# A nanobody against a DUF904 domain-containing protein

The starting design was a nanobody set against a largely helical site on a DUF904 domain-containing protein from Alcaligenaceae. All structures and binding effects here were computed, and none was measured.

Target: MQDNDYRRLIAQLQEVINDTVKTIDDFEARGMNGELQAEYEQLHAILQKATADQRRYQHALLESVRNQNREGEQGRTDPEI

Starting nanobody: QVQLQESGGGLVQAGGSLRLSCAASGSSISTALLGWYRQAPGKQREFVAISALEITSYAGSVKGRFTISRDNAKNTVYLQMNSLEPEDTAVYYCNVVKDREDYWGQGTQVTVSA

Backbone model:
């Protein structure tokens, strides 16, 4: 997976996060979080998963950039991190 | 600002099927909380189905027989009703919640004869 693929997935997950937050807000405004509690919990689970997946791709992008820099610095690495 | 127009109701024999439509105008329903409710004579309005993001949920009495769906290109919500029973006789209302505002259609009559 290339760096631009990670960036695109991170942006798509941001849209899911935003839409899920908005839906949770509408659920609460209608009072459905009591009557449809299981569905409300599912909305929060979607939010948590989308957030965790986005964080994972953000980390993967960081590691990809670090690997590219390491390959570009070939032969000069002393372990002084 | 959202206007809703239901259609597709009518008279059907027990065991039959109907598809209700709810055409929305004034705003997109693509991210809206969508629902169907019904009210039989002399009873309170009751929940039938909801669609919220990828989640769908149904009242226990209709689960497995009814399916809510949406067509974002047509800005329309559907309720497919199969295996209809006389107890399904009611006025069916489309509901949209968007930006914390609650919108209702005028309702469409469904009558299921034995």
């Amino acid at each position: 997976m290339q760096d631009n693929d990670y960036r695109r997935l991170i942006a798509q997950l941001q849209e899911v996060i935003n839409d899920t937050v908005k839906t949770i807000d509408d659920f609460e405004a209608r009072g459905m979080n009591g009557e449809l509690q299981a569905e409300y919990e599912q909305l929060h689970a979607i939010l948590q998963k989308a957030t965790a997946d986005q964080r994972r791709y953000q980390h993967a992008l960081l590691e990809s950039v670090r690997n590219q820099n390491r390959e570009g610095e070939q032969g000069r690495t002393d372990p002084e991190i | 600002q959202v206007q809703l127009q239901e259609s597709g109701g009518g008279l059907v024999q027990a065991g039959g099927s109907l598809r209700l439509s709810c055409a929305a105008s004034g705003s997109s329903i693509s991210t809206a909380l969508l629902g169907w409710y019904r009210q039989a004579p002399g009873k309170q309005r009751e929940f039938v189905a909801i669609s919220a993001l990828e989640i769908t949920s149904y009242a226990g009495s209709v689960k497995g027989r009814f399916t809510i769906s949406r067509d974002n290109a047509k800005n329309t919500v559907y309720l497919q009703m199969n295996s209809l029973e006389p107890e399904d006789t009611a006025v069916y209302y489309c509901n949209v919640v968007k930006d914390r505002e609650d919108y209702w259609g005028q309702g469409t009559q469904v009558t299921v004869s034995a």

With each chain numbered sequentially rather than by an antibody scheme, the binder's Leu33, Phe47 and Ile50 covered a hydrophobic patch formed by target Phe27, Met32 and Leu36. CDR2 also lay along target residues from Asp19 to Thr23 and Glu39 to Ile46. Binder Tyr37, Asn95, Val97, Asp102 and Trp104 surrounded target Arg30, while binder Arg100 paired with target Asp25.

## Step 1: D99Y

The binder's Asp99, in CDR3, only grazed target Asp26. Introducing D99Y was a predicted setback for binding. No reliable pose emerged, and so slight an original contact did little to explain why.

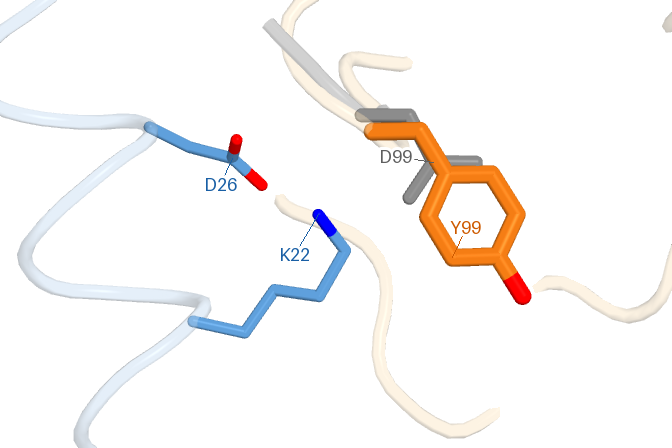
D99Y near target Lys22 and Asp26, with the old side chain gray, the new one orange and target residues blue. Here and below, any dashes link polar atoms that lie close in one sampled model; the text goes by what most predictions agree on, which may be fewer bonds.

## Step 2: D102S

Asp102, in CDR3, formed a salt bridge with target Arg30. Carrying D102S, the binder was predicted to bind less well than the parent sequence. Its placement became uncertain, probably because serine cannot balance the arginine's charge.

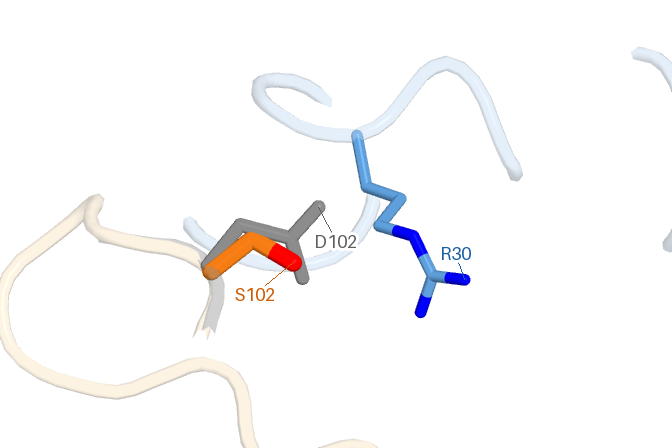
D102S laid onto the earlier pose, beside target Arg30.

## Step 3: N95Y

Asn95, at the base of CDR3, hydrogen-bonded to target Arg30. The binder with N95Y was expected to bind far more avidly, and it became the parent sequence.

Tyr95 packed against target Met32. Binder Tyr37 moved its hydrogen bond from Arg30 to target Glu35, and Arg100 gained a backbone hydrogen bond to Arg30, while Ile50 lost Met32 and Leu53 lost Thr23. An aromatic ring suits methionine's flexible, nonpolar side chain, and that packing, with the adjustments around it, probably outweighed the losses.

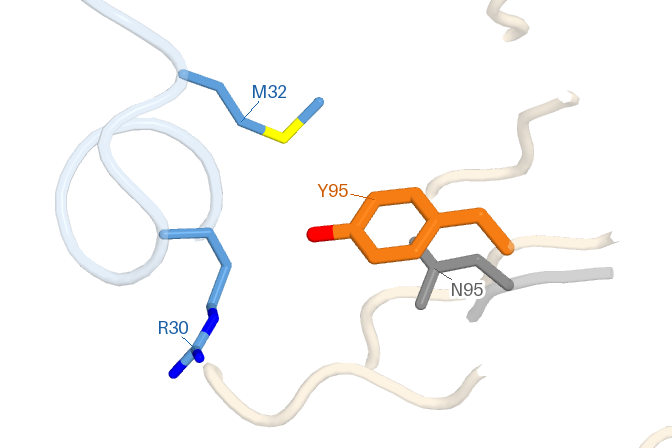
N95Y with target Arg30 and Met32.

## Step 4: D99Y

In the new parent, Asp99 brushed target Lys22 and Asp26. There was reason to expect that D99Y made binding much weaker here. Again no dependable pose was found, suggesting that a bulky, uncharged ring suited this polar edge poorly.

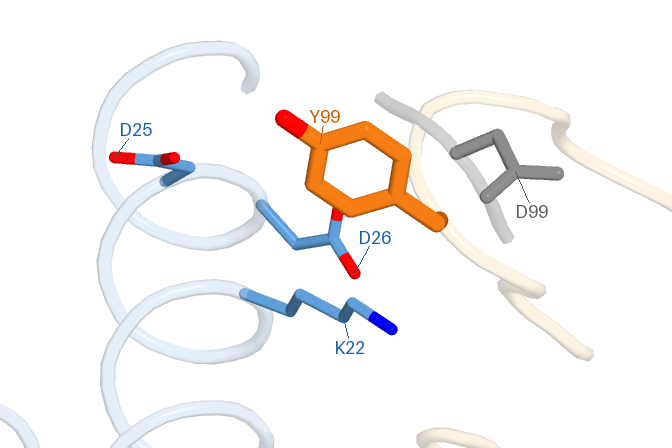
D99Y near target Lys22, Asp25 and Asp26.

## Step 5: V97L

Val97, in CDR3, rested against target Asp26 and Arg30. Once introduced, V97L was a large setback for predicted binding. Leucine kept both contacts and reached Met32, but binder Tyr37 lost Glu35 and Ile50 lost Phe27. The longer side chain may have pushed neighbouring surfaces apart.

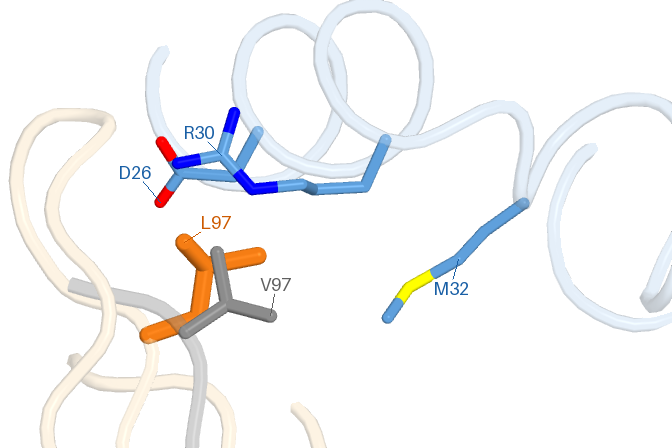
V97L with target Asp26, Arg30 and Met32.

## Step 6: T56I

Thr56, in CDR2, made no persistent contact with the target. With T56I, the binder was essentially unchanged in predicted binding. Isoleucine found no partner either, and the swap was not kept.

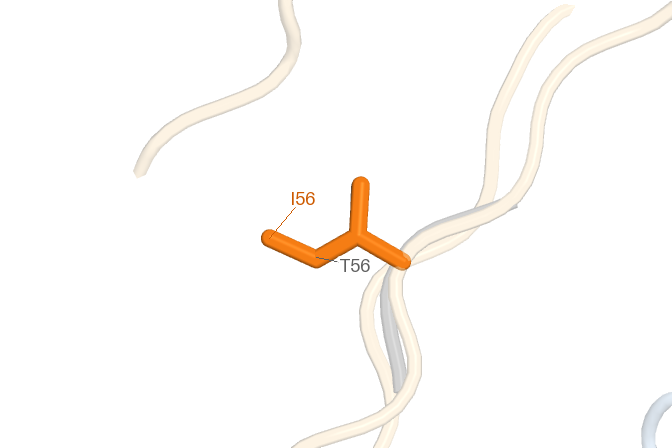
T56I, with no target residue close enough to draw.

## Step 7: V97F

The parent still had Val97 against target Asp26 and Arg30. The binder with V97F was expected to bind far less avidly. It could not be placed with confidence and, taken with leucine, this suggested room for only a compact side chain.

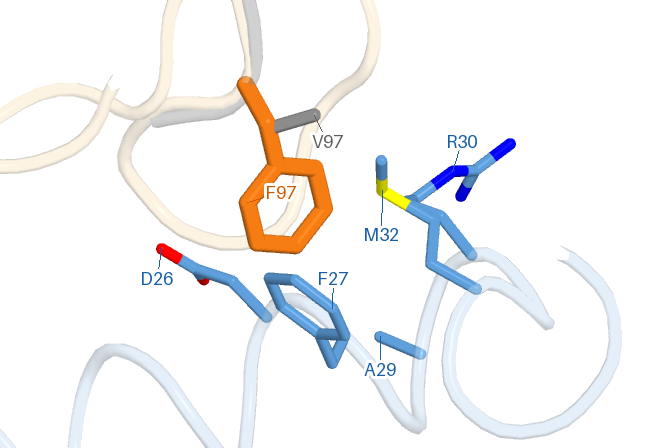
V97F laid onto the earlier pose, among target Asp26, Phe27, Ala29, Arg30 and Met32.

## Step 8: T31N

Thr31, in CDR1, had no lasting target contact. The prediction was that T31N made binding neither stronger nor weaker. Asparagine also stayed free of the target, and the parent kept threonine.

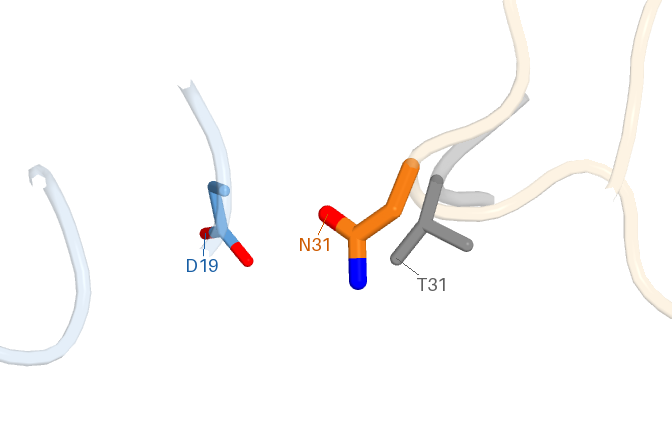
T31N near target Asp19.

## Step 9: I50A

Ile50, in CDR2, lay against target Phe27 and Leu36. Putting I50A into the binder was a major predicted setback. No convincing pose remained, probably because alanine's lone methyl left a gap over the hydrophobic patch.

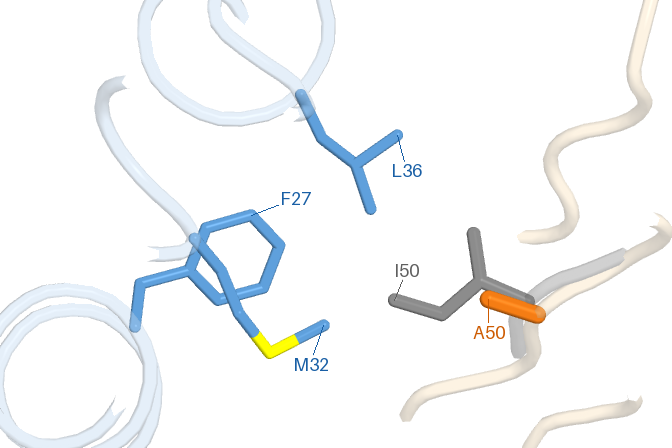
I50A laid onto the earlier pose, facing target Phe27, Met32 and Leu36.

## Step 10: E54D

Glu54, in CDR2, leaned on target Ile46. Carrying E54D, the binder was about level with the parent in computed binding. The shorter aspartate only skimmed Ile46, while binder Leu53 regained Thr23, perhaps an even trade. Glutamate stayed.

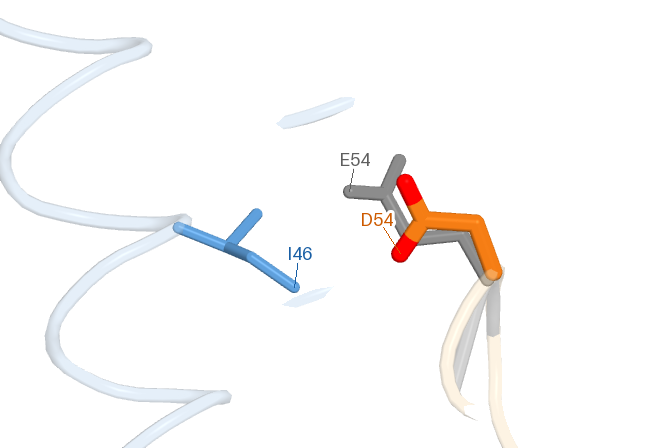
E54D beside target Ile46.

## Step 11: A52T

Ala52, in CDR2, made only glancing contact with target Thr23 and Phe27. The binder with A52T was expected to bind more avidly, and it became the parent sequence.

Thr52 packed on Thr23, and binder Glu54 now lay against target Thr20, hydrogen-bonding to its backbone and to Thr23. In exchange, Ile50 lost Leu36, and Leu53 lost Thr20 and Leu43. The slightly larger side chain seemed to fill spare room and reseat the loop against the helix.

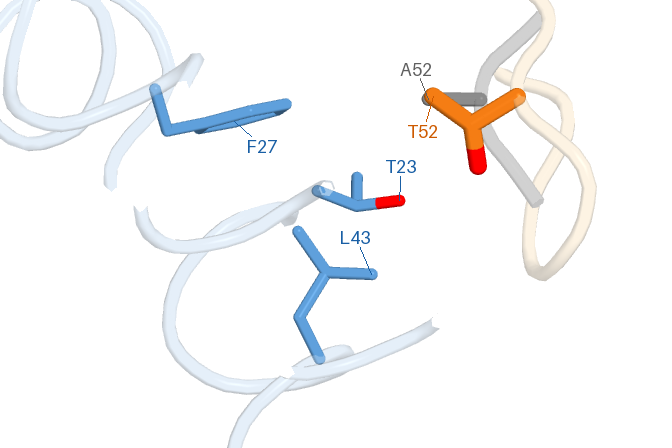
A52T with target Thr23, Phe27 and Leu43.

## Step 12: L33R

Leu33, in CDR1, covered target Phe27 and Met32. There was reason to expect that L33R greatly weakened binding. The complex had no trustworthy pose, plausibly because a positive charge is costly to bury on a nonpolar patch close to target Arg30.

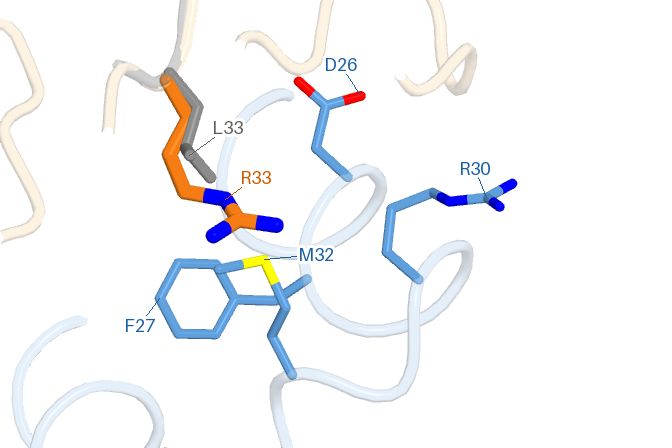
L33R laid onto the earlier pose, among target Asp26, Phe27, Arg30 and Met32.

## Step 13: D102Y

Asp102 both packed against target Arg30 and formed a salt bridge with it. Introduced here, D102Y was a severe setback for modelled binding. As with serine, the pose became uncertain. Since small and large neutral residues both fared poorly, the lost charge was the likeliest cause.

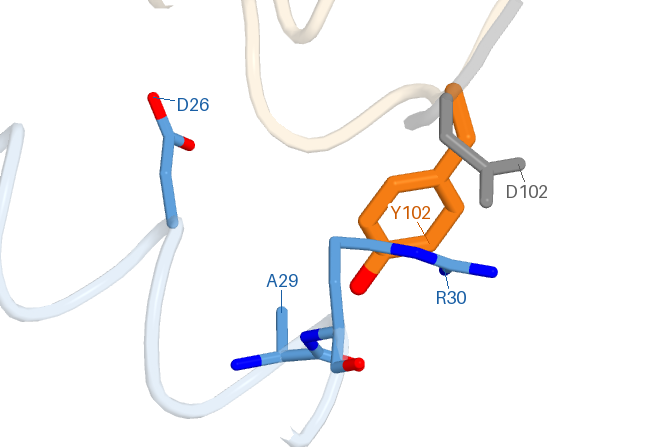
D102Y laid onto the earlier pose, near target Asp26, Ala29 and Arg30.

## Step 14: D99E

Asp99 by now formed a salt bridge with target Lys22. Carrying D99E, the binder was predicted to bind much as the parent did. Glutamate lost the bridge and just brushed Asp26, so that particular pairing looked dispensable. Tyrosine's cost may instead have come from its bulk or lack of charge. The parent kept aspartate.

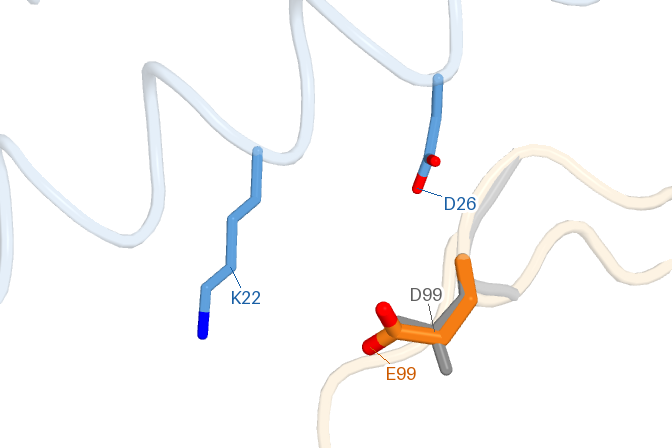
D99E near target Lys22 and Asp26.

## Step 15: R100Q

Arg100, in CDR3, packed on target Asp25 and Ala29, formed a salt bridge with Asp25, and made backbone hydrogen bonds to Asp26 and Arg30. The binder with R100Q was expected to bind far less avidly.

Glutamine kept only the backbone bond to Arg30. Binder Tyr95 gained a hydrogen bond to Arg30, but Leu33 lost Met32 and Tyr37 lost Glu35. Arginine's reach and charge had apparently helped to seat the wider interface.

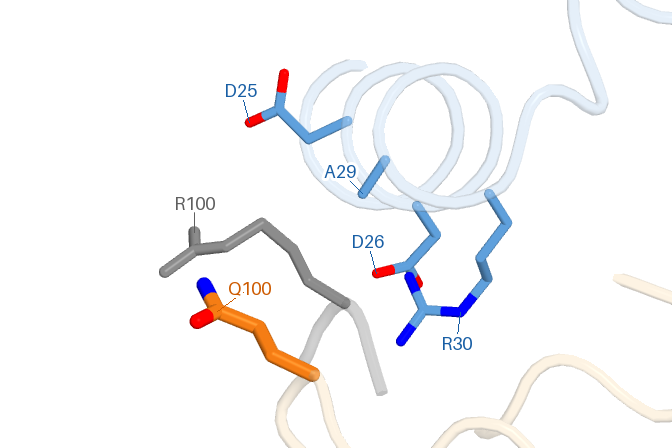
R100Q with target Asp25, Asp26, Ala29 and Arg30.

## Step 16: R100Y

The parent retained Arg100, with its salt bridge to target Asp25 and its other contacts. The prediction was that R100Y made binding much weaker. Tyrosine likewise held only the backbone bond to Arg30, while Tyr37 lost Glu35 and Val97 lost Asp26. Bulk was apparently no substitute for a long, positive side chain.

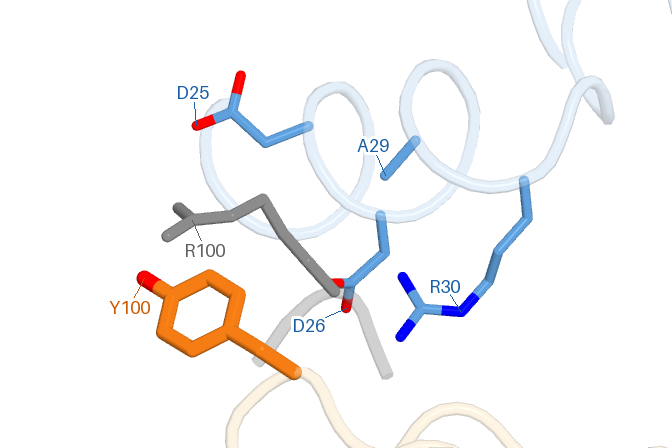
R100Y with target Asp25, Asp26, Ala29 and Arg30.

## The final design

The best design carried A52T/N95Y. It had a confidently modelled interface and far better predicted binding than the start.

Final nanobody: QVQLQESGGGLVQAGGSLRLSCAASGSSISTALLGWYRQAPGKQREFVAISTLEITSYAGSVKGRFTISRDNAKNTVYLQMNSLEPEDTAVYYCYVVKDREDYWGQGTQVTVSA

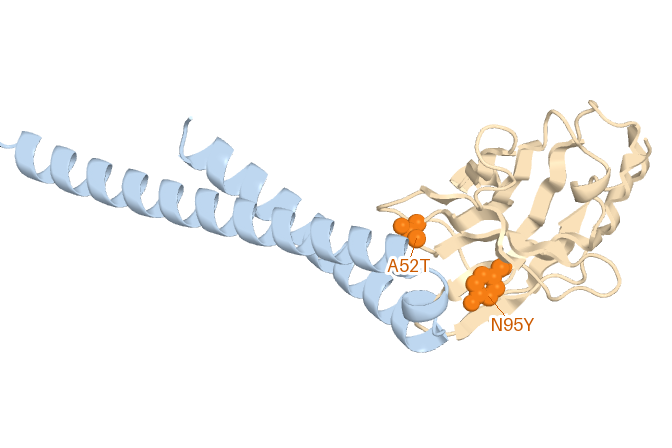
The final complex, target pale blue and binder pale orange, with the side chains changed by A52T/N95Y as orange spheres.

## What this target wants

The predictions favored nonpolar cover for target Phe27 and Met32, supplied by binder Leu33, Ile50 and the aromatic Tyr95. Beside that patch they favored complementary charges: Arg100 for target Asp25, and Asp102 for target Arg30. Close fits suited modest side chains, with Val97 against Asp26 and Arg30, and Thr52 against Thr23.

Binder Tyr37 on Glu35, Phe47 on Leu36, and Ile55 and Ser57 around Glu39 also contributed contacts, though none was varied. The swaps tried at binder positions 31 and 56, and the exchanges between acids at 54 and 99, made little predicted difference.

The predictions argued against burying a charge at 33, shrinking 50, enlarging 97, placing tyrosine at 99, or neutralizing 100 or 102.